The target was heat-shock protein 101 from the Terrabacteria group, possibly a single domain of it.

Target sequence: MKCFSDPYLTLSFINTKLRDQYASLDVLCEDLNLNKEEVLKQLKTIDYIYDETKNAFVYRQMHSF

Starting antibody Fv, with the heavy chain (HC) and light chain (LC) each numbered sequentially: VH: EVQLVQSGAEVKKPGASVKVSCKASGYNVIFNDLHWVRQAPGQGLEWIGYILPFPGTPTYRRKFQGRVTMTADTSTSTVYMELSSLRSEDTAVYYCARGLGDFKRLVVFAYWGQGTLVTVSS VL: DVQVTQSPSSLSASVGDRVTITCRSSQSLVDVSGINYLSWYLHKPGKAPQLLIYEASTRASGVPDRFSGSGSGTDFTLTISSLQPEDFATYYCQQYYSTPYTFGQGTKVEIK

Predicted starting complex, target first:
């Protein structure tokens, strides 16, 4: 399958699947035939980054000190 | 101003089906899963499952697998739960619920429908 | 499946009493970040459940200070520091670590 055109739909779908069904993004992408790099790229456009510890895409605030 | 408004009470005979609606407002329904929880008389709260309204993917508790169907109509911001092959022990108040934030907090039910009483009697 | 069990099943108390309710999980609810996936709800007949506490100890918006949650891993406590007449209800814990998202059997709090 492919990412949805709206990145927020991709986000809600992927995070719900990671929460309840898949132990990692790699396993999710393999089982659903998603391109991992495309998922990462799309969700980065809305400032969401995969956090391996949480097994979820989380909002990343960009800043400098 | 998140609101979840459910359809009215139902009286059914054993073996029938019931379809309960939950109309959401105050947020975009397609971005959050919507959960169903019931309480039978004299019993505790029981989680049934949820649907992610887009693309319409449900997840059911195993106990209800094969008897429950959850669907969504995103154009009307409404989700439905249908329970078939009704028995007397299915008599309960059925609630739809939405969580707070994202990820795990999607299952922290801050918003509830008013409840729908389903009575199954012969 | 993760089971959560509450104690006691019911209790009677007076206005002003300190009340504690325990919830024990069949497996740990804490993740590697130290977050505990346990919530507490209040439920009155004829009304929808009301969220009180999530992440074991975080009060939901609008919940009075007399409600507090504590515990980690498998053992959790809801405390009402000074019981009020409106706190007469049934209380439920729920684990949200993994599906199925199970509730405790409930603790009915009755005011004398």
């Amino acid at each position: 399958m492919k990412c949805f055109s709206d990145p927020y739909l991709t986000l809600s779908f992927i995070n719900t699947k990671l929460r309840d069904q898949y132990a990692s993004l790699d396993v999710l992408c393999e089982d659903l035939n998603l391109n991992k790099e495309e998922v990462l790229k799309q969700l980065k456009t809305i400032d969401y980054i995969y956090d391996e510890t949480k097994n979820a895409f989380v909002y990343r605030q960009m800043h400098s000190f | 101003e998140v609101q979840l408004v459910q359809s009215g009470a139902e009286v059914k005979k054993p073996g029938a089906s019931v379809k309960v609606s939950c109309k959401a407002s105050g947020y975009n329904v397609i971005f959050n899963d919507l959960h169903w929880v019931r309480q039978a008389p004299g019993q505790g709260l029981e989680w049934i499952g949820y649907i992610l309204p887009f693309p319409g993917t449900p997840t059911y508790r195993r106990k209800f697998q094969g008897r429950v169907t959850m669907t969504a109509d995103t154009s009307t911001s409404t989700v439905y739960m249908e329970l078939s092959s009704l028995r007397s022990e299915d008599t309960a108040v059925y609630y739809c619920a939405r969580g707070l934030g994202d990820f795990k907090r999607l299952v922290v039910f801050a918003y509830w429908g008013q409840g729908t009483l389903v009575t199954v009697s012969s | 499946d993760v089971q959560v069990t509450q104690s006691p099943s019911s209790l009677s108390a007076s206005v002003g009493d300190r009340v504690t309710i325990t919830c024990r999980s069949s497996q740990s609810l804490v993740d590697v970040s130290g977050i505990n996936y346990l919530s507490w709800y209040l439920h009155k007949p004829g009304k929808a459940p009301q969220l009180l506490i999530y992440e074991a100890s975080t009060r939901a918006s609008g919940v009075p200070d007399r409600f507090s949650g504590s515990g980690s891993g498998t053992d959790f406590t809801l405390t009402i520091s000074s019981l009020q007449p409106e706190d007469f209800a049934t209380y439920y814990c729920q684990q949200y670590y993994s599906t199925p998202y199970t509730f405790g059997q409930g603790t009915k709090v009755e005011i004398k």

All structures and binding effects described here were inferred by computation rather than observed.

## Mutant 1

Were the starting binder to take on HC F31→Y and LC T99→V, the predicted result would be a large improvement in binding. HC F31 had rested against target Y8 and L9; tyrosine kept both contacts and also reached target D6, packing against it and forming a hydrogen bond. LC V99 lay against target D20, as threonine had. The added hydroxyl offered the likelier explanation, although neither substitution was tested alone. Both were carried forward in the incumbent, the best design so far.

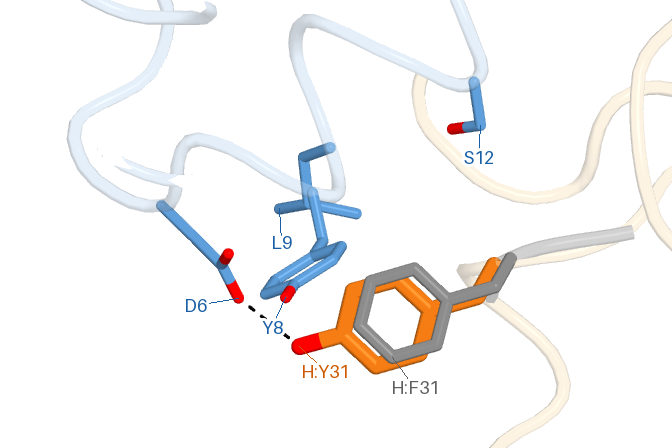
HC F31→Y beside target D6, Y8, L9 and S12, with the old side chain gray, the new one orange and the target residues blue. Throughout, dashed lines are the polar contacts of just the one model drawn; the text follows the consensus of the predictions, so the two can differ.

## Mutant 2

It seemed that LC V99→N and LC Y101→R, when placed in the incumbent, were strongly unfavorable to predicted binding. LC Y101 had hydrogen-bonded to both target R19 and D20. Arginine formed a salt bridge with the aspartate but brought a positive charge close to target R19, which probably repelled it. LC N99 only grazed target D20, and HC F103 lost its packing against target R19 and A56.

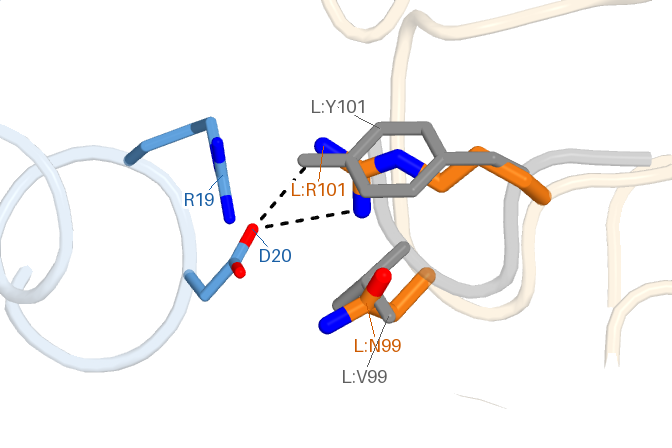
LC Y101→R and LC V99→N beside target R19 and D20.

## Mutant 3

The HC Y50→F and HC T57→E variant was dropped, being predicted to bind worse. Phenylalanine preserved the packing against target T16 and D20 but, lacking a hydroxyl, gave up the hydrogen bonds to target R19 and D20. HC E57 gained a salt bridge with target K17, which apparently did not make up for them.

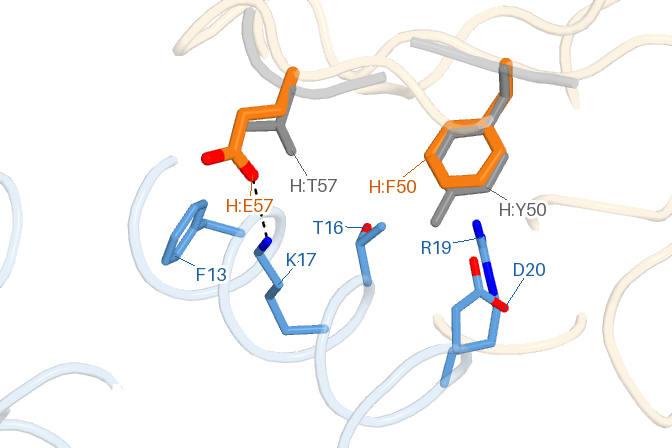
HC Y50→F and HC T57→E with target F13, T16, K17, R19 and D20.

## Mutant 4

Giving the incumbent HC F103→S and LC V32→S resulted in a predicted loss of binding. The HC F103 ring had lain against target R19 and A56, whereas serine found no lasting partner. LC S32 kept little of the valine's contact with target T53. Both substitutions removed nonpolar surface, a plausible cause of the decline.

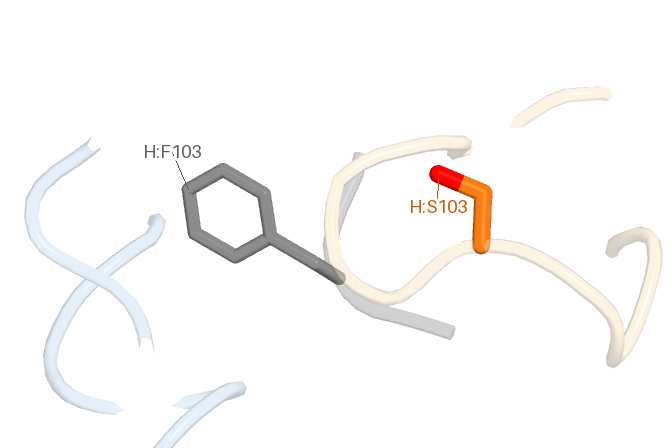
HC F103→S, with the old binder superposed on the new pose and no target residue near enough to draw.

## Mutant 5

HC F54→V and LC S33→D together seemed inconsequential for modelled binding, and the incumbent stood. Valine still reached target F4 and L9, suggesting that this hydrophobic patch could accept a smaller nonpolar partner. LC D33 replaced a hydrogen bond to target K54 with a salt bridge, exchanging one polar interaction for another without evident benefit.

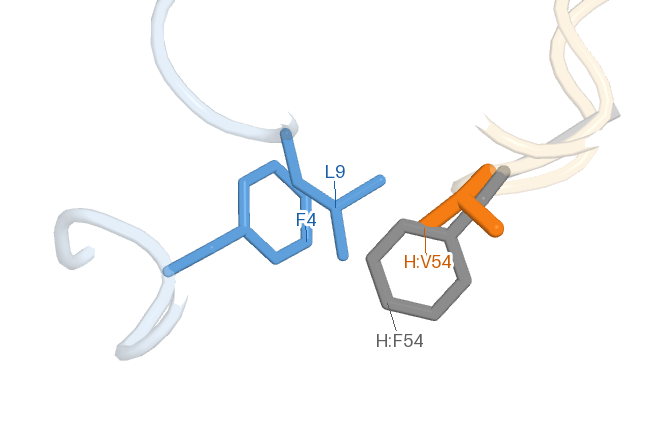
HC F54→V beside target F4 and L9.

## Mutant 6

The variant with HC Y31→T and HC V107→Y was discarded, as it was expected to bind far worse. It could not be placed reliably on the target, so only the former contacts were informative. Threonine was probably too short to cover target D6, Y8 and L9 as HC Y31 had, while a bulky ring may not have fitted where HC V107 met target R19.

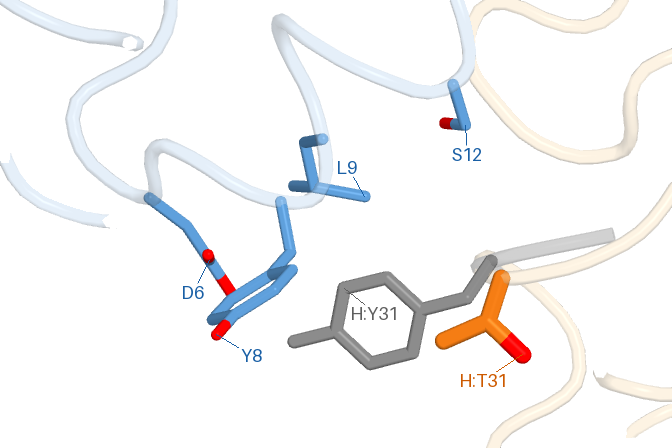
HC Y31→T overlaid on the incumbent's pose, with target D6, Y8, L9 and S12.

## Mutant 7

Were the incumbent to acquire HC D102→E and HC F103→L, weaker binding would be expected. The longer glutamate lost the hydrogen bond that HC D102 had made to target Y48. Leucine settled against target Y8 and L11, whereas the phenylalanine had covered R19 and A56. HC Y50 also lost its hydrogen bond to target R19, although HC R105 gained one involving the backbone. The rearranged loop appeared to fit less well.

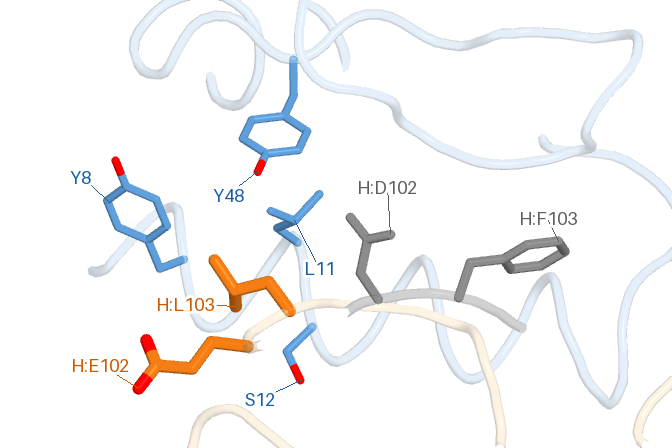
HC F103→L and HC D102→E near target Y8, L11, S12 and Y48, with the old binder superposed on the new pose.

## Mutant 8

Placed in the incumbent, HC L52→Y, HC T57→S and LC Y37→L appeared highly unfavorable to computed binding, and no dependable complex emerged. HC L52 had packed against target F13 and T16, whereas HC T57 had only brushed target F13 and K17, and LC Y37 target K54. Crowding by the larger tyrosine was one possible cause, but the three effects could not be separated.

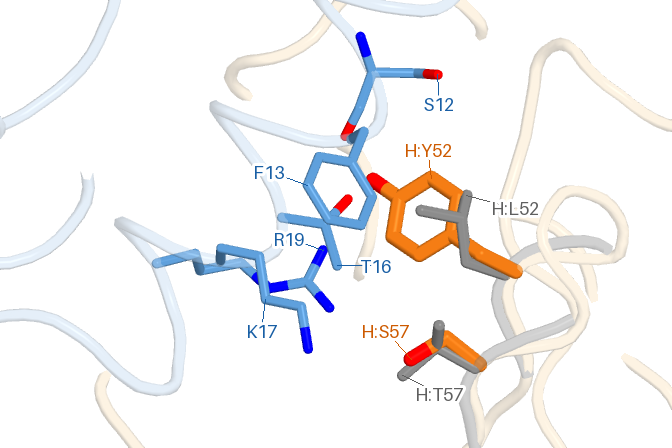
HC L52→Y and HC T57→S overlaid on the incumbent's pose, near target F13, T16 and K17.

## Mutant 9

The HC V29→I and HC F103→Y variant was predicted to bind better and became the incumbent. Tyrosine retained the packing against target R19 and A56 and extended it to N15. It also hydrogen-bonded to the backbone of target K54 and N55, and through its own backbone to target R19. HC position 29 had no persistent target contact before or after, so the gain more plausibly came from pairing a ring with a hydroxyl at HC position 103.

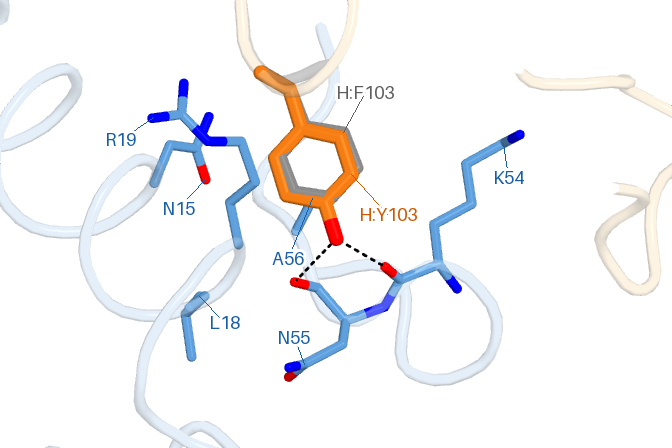
HC F103→Y among target N15, L18, R19, K54, N55 and A56.

## Mutant 10

Introducing HC D33→I and HC Y103→R resulted in a large predicted loss of binding and left the binding mode uncertain. HC D33 had formed a salt bridge with target R19, against which HC Y103 had packed. Removing the acid while adding a positive charge probably made this region inhospitable to the target's arginine.

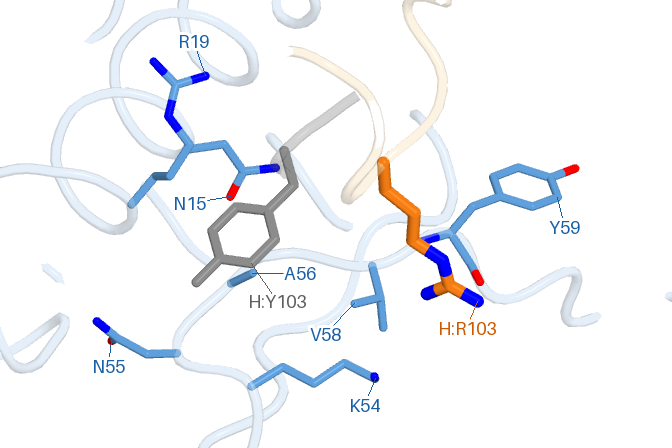
HC Y103→R overlaid on the incumbent's pose, near target N15, R19, K54, N55 and A56.

## Mutant 11

It seemed that HC Y103→S, HC K104→D and HC L106→W were very damaging to modelled binding. Serine reduced the tyrosine's network to a glancing contact with target N15, and HC D104 lost the lysine's marginal contact with target R19. HC W106 gained packing against target S12, apparently too little to compensate. Elsewhere, HC Y31 stopped packing against target D6, and LC S33 lost its hydrogen bond to target K54.

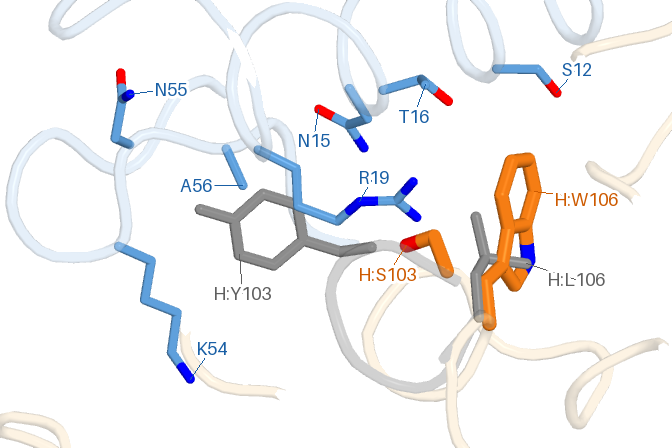
HC Y103→S and HC L106→W near target S12, N15, T16, R19 and A56.

## Mutant 12

The variant carrying HC I30→V, LC S33→F and LC Y101→M was rejected for far weaker predicted binding. No trustworthy arrangement was obtained. In the incumbent, LC S33 had hydrogen-bonded to target K54, and LC Y101 to target R19 and D20, roles for which the nonpolar replacements were presumably ill suited. Shortening HC I30 may also have loosened its contact with target L9.

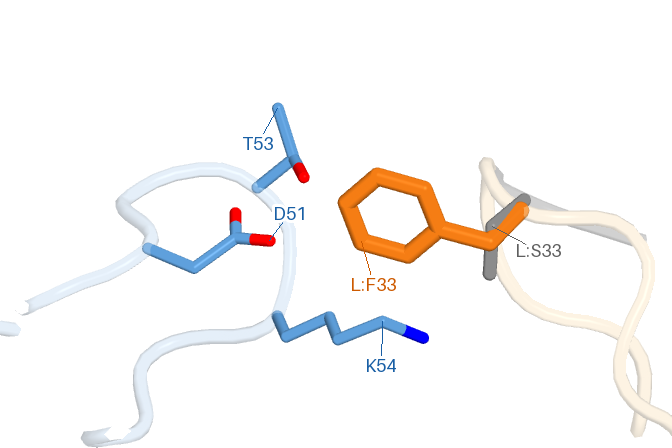
LC S33→F overlaid on the incumbent's pose, with target D51, T53 and K54.

## Mutant 13

Were the binder to take on HC Y31→K, HC D102→K and HC Y103→N, a severe loss of binding would be expected. Its position on the target was unresolved. HC D102 had only skimmed target Y48, but the tyrosines had covered two separate patches, one around target D6, Y8 and L9, the other around N15, R19 and A56. Losing both rings was a likely cause, though the added positive charge may have contributed.

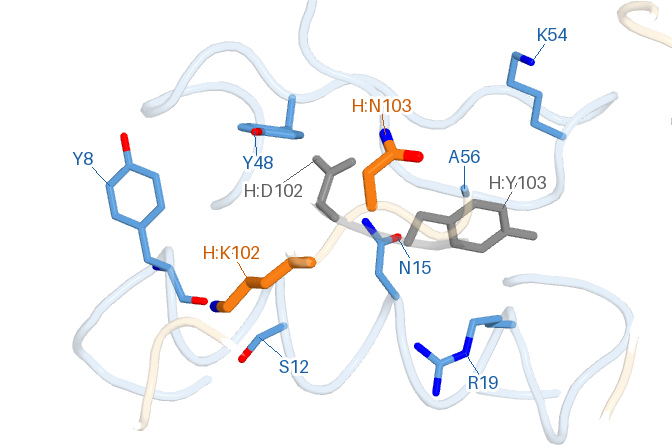
HC Y103→N and HC D102→K overlaid on the incumbent's pose, near target N15, R19, Y48 and A56.

## Mutant 14

In the incumbent, HC Y31→D, HC L52→N and HC V107→M appeared sharply unfavorable to predicted binding, and no reliable structure resulted. Aspartate would have faced a like charge at target D6, while asparagine would have been a poor substitute for leucine against target S12, F13 and T16. Whether methionine could preserve the valine's packing against target R19 remained unknown.

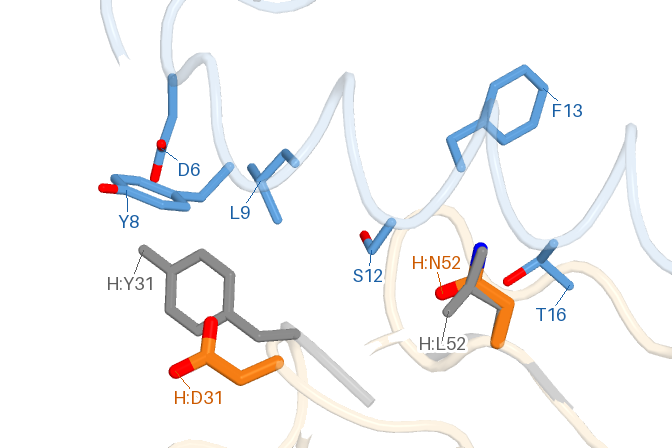
HC Y31→D and HC L52→N overlaid on the incumbent's pose, near target D6, Y8, L9, F13 and T16.

## Mutant 15

The HC Y50→A and HC L106→Q variant brought neither gain nor loss in computed binding and was not adopted. Alanine surrendered the tyrosine's contacts with target T16, R19 and D20, and the HC Y103 backbone lost its bond to target R19. Glutamine, however, hydrogen-bonded to target T16 and R19, which leucine had scarcely reached. Such compensation could explain why losing the HC Y50 hydroxyl was tolerated here but apparently not in mutant 3.

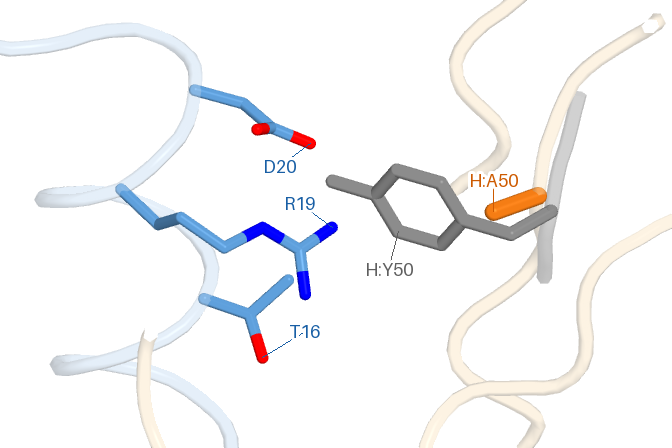
HC Y50→A beside target T16, R19 and D20.

## Mutant 16

Giving the incumbent HC T57→D, HC D102→N and HC L106→G resulted in a predicted improvement in binding, and all three were carried forward. HC D57 turned a marginal contact with target K17 into a salt bridge. HC N102 hydrogen-bonded to target N15, whereas the aspartate had merely brushed target Y48. HC G106 hardly met the target, and HC P55 lost contact with target F4. The new polar interactions probably outweighed that loss, although a similar salt bridge had not sufficed in mutant 3.

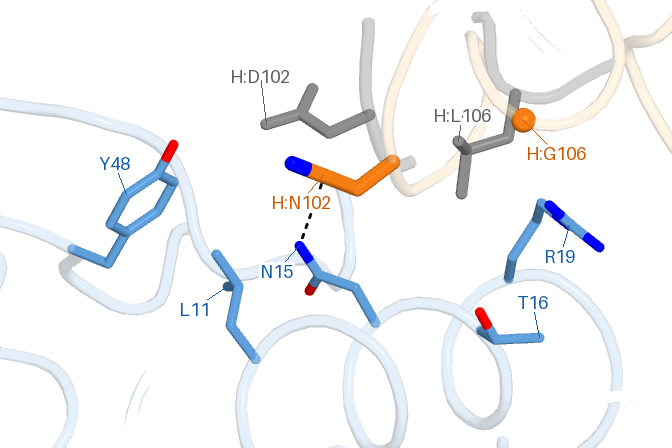
HC D102→N and HC L106→G with target L11, N15, T16, R19 and Y48.

## Mutant 17

It seemed that HC Y103→S and LC V32→S, when placed in the new incumbent, were strongly detrimental to expected binding. No convincing complex was found. Serine could presumably replace neither the tyrosine's broad contact with target N15, R19, N55 and A56 nor the valine's packing against target T53. The same serines had cost less in mutant 4, perhaps because phenylalanine had offered less to lose.

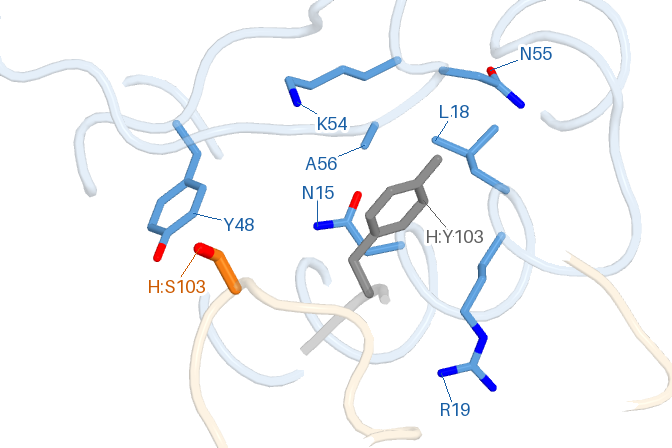
HC Y103→S overlaid on the incumbent's pose, near target N15, R19, K54, N55 and A56.

## Mutant 18

The HC D33→S and LC S33→N variant was dropped, with far poorer predicted binding and no well-defined placement. As in mutant 10, the acid that had paired with target R19 was removed, this time with HC Y103 intact. That pointed to the importance of the salt bridge, although asparagine may also have disturbed the hydrogen bond between LC S33 and target K54.

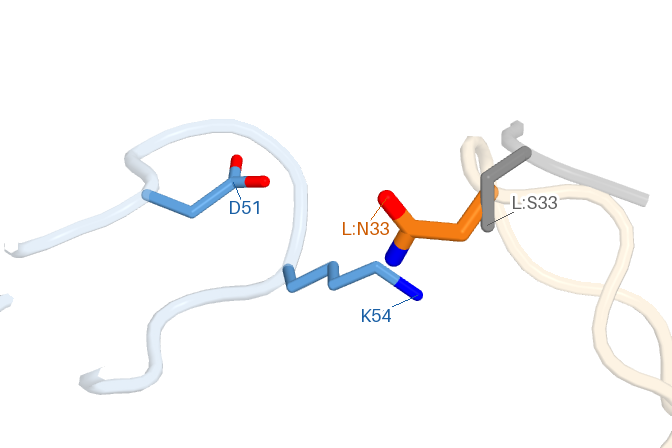
LC S33→N overlaid on the incumbent's pose, with target D51 and K54.

## The resulting design

Mutant 16 was the best design overall, with a confidently modelled interface and far better predicted binding than the starting antibody. It carried HC V29→I, F31→Y, T57→D, D102→N, F103→Y and L106→G, together with LC T99→V.

Final sequence: VH: EVQLVQSGAEVKKPGASVKVSCKASGYNIIYNDLHWVRQAPGQGLEWIGYILPFPGDPTYRRKFQGRVTMTADTSTSTVYMELSSLRSEDTAVYYCARGLGNYKRGVVFAYWGQGTLVTVSS VL: DVQVTQSPSSLSASVGDRVTITCRSSQSLVDVSGINYLSWYLHKPGKAPQLLIYEASTRASGVPDRFSGSGSGTDFTLTISSLQPEDFATYYCQQYYSVPYTFGQGTKVEIK

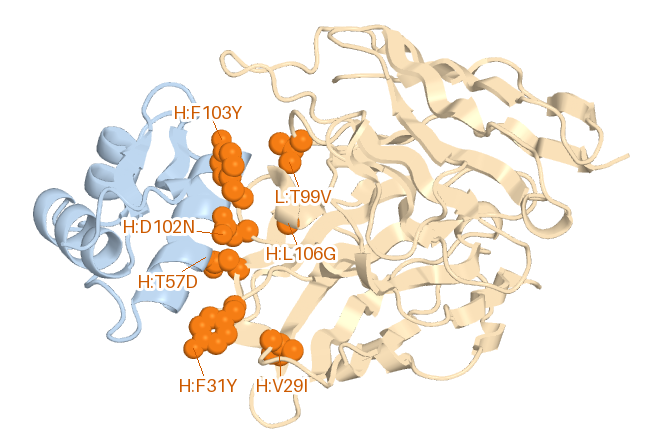
The final complex, with the target pale blue, the binder pale orange and the side chains that differ from the start as orange spheres.

## What the target favored

The predictions favored tyrosines that both packed and hydrogen-bonded: HC Y31 at target D6, Y8 and L9; HC Y103 between target N15, R19 and the K54–A56 segment; and LC Y101 at target R19 and D20. HC Y50 served similarly, though it appeared dispensable alongside HC Q106. Basic target residues were matched by acids, with HC D33 facing R19, HC D57 facing K17 and LC D31 facing K54. Neutral polar side chains at HC N102 and LC S33 added hydrogen bonds to target N15 and K54, respectively.

Nonpolar residues supplied the remaining packing. HC I30, L52, F54 and P55 covered the target's F4, L9 and F13 patch, while HC V107, LC V32 and LC V99 met target R19, T53 and D20, respectively.

Because substitutions were always combined, their individual roles remained inferences. Taken together, the predictions argued against non-aromatic residues at HC positions 31 and 103, bulkier or more polar residues at HC positions 52 and 107, the loss of HC D33 or LC Y101, and added positive charge beside target R19.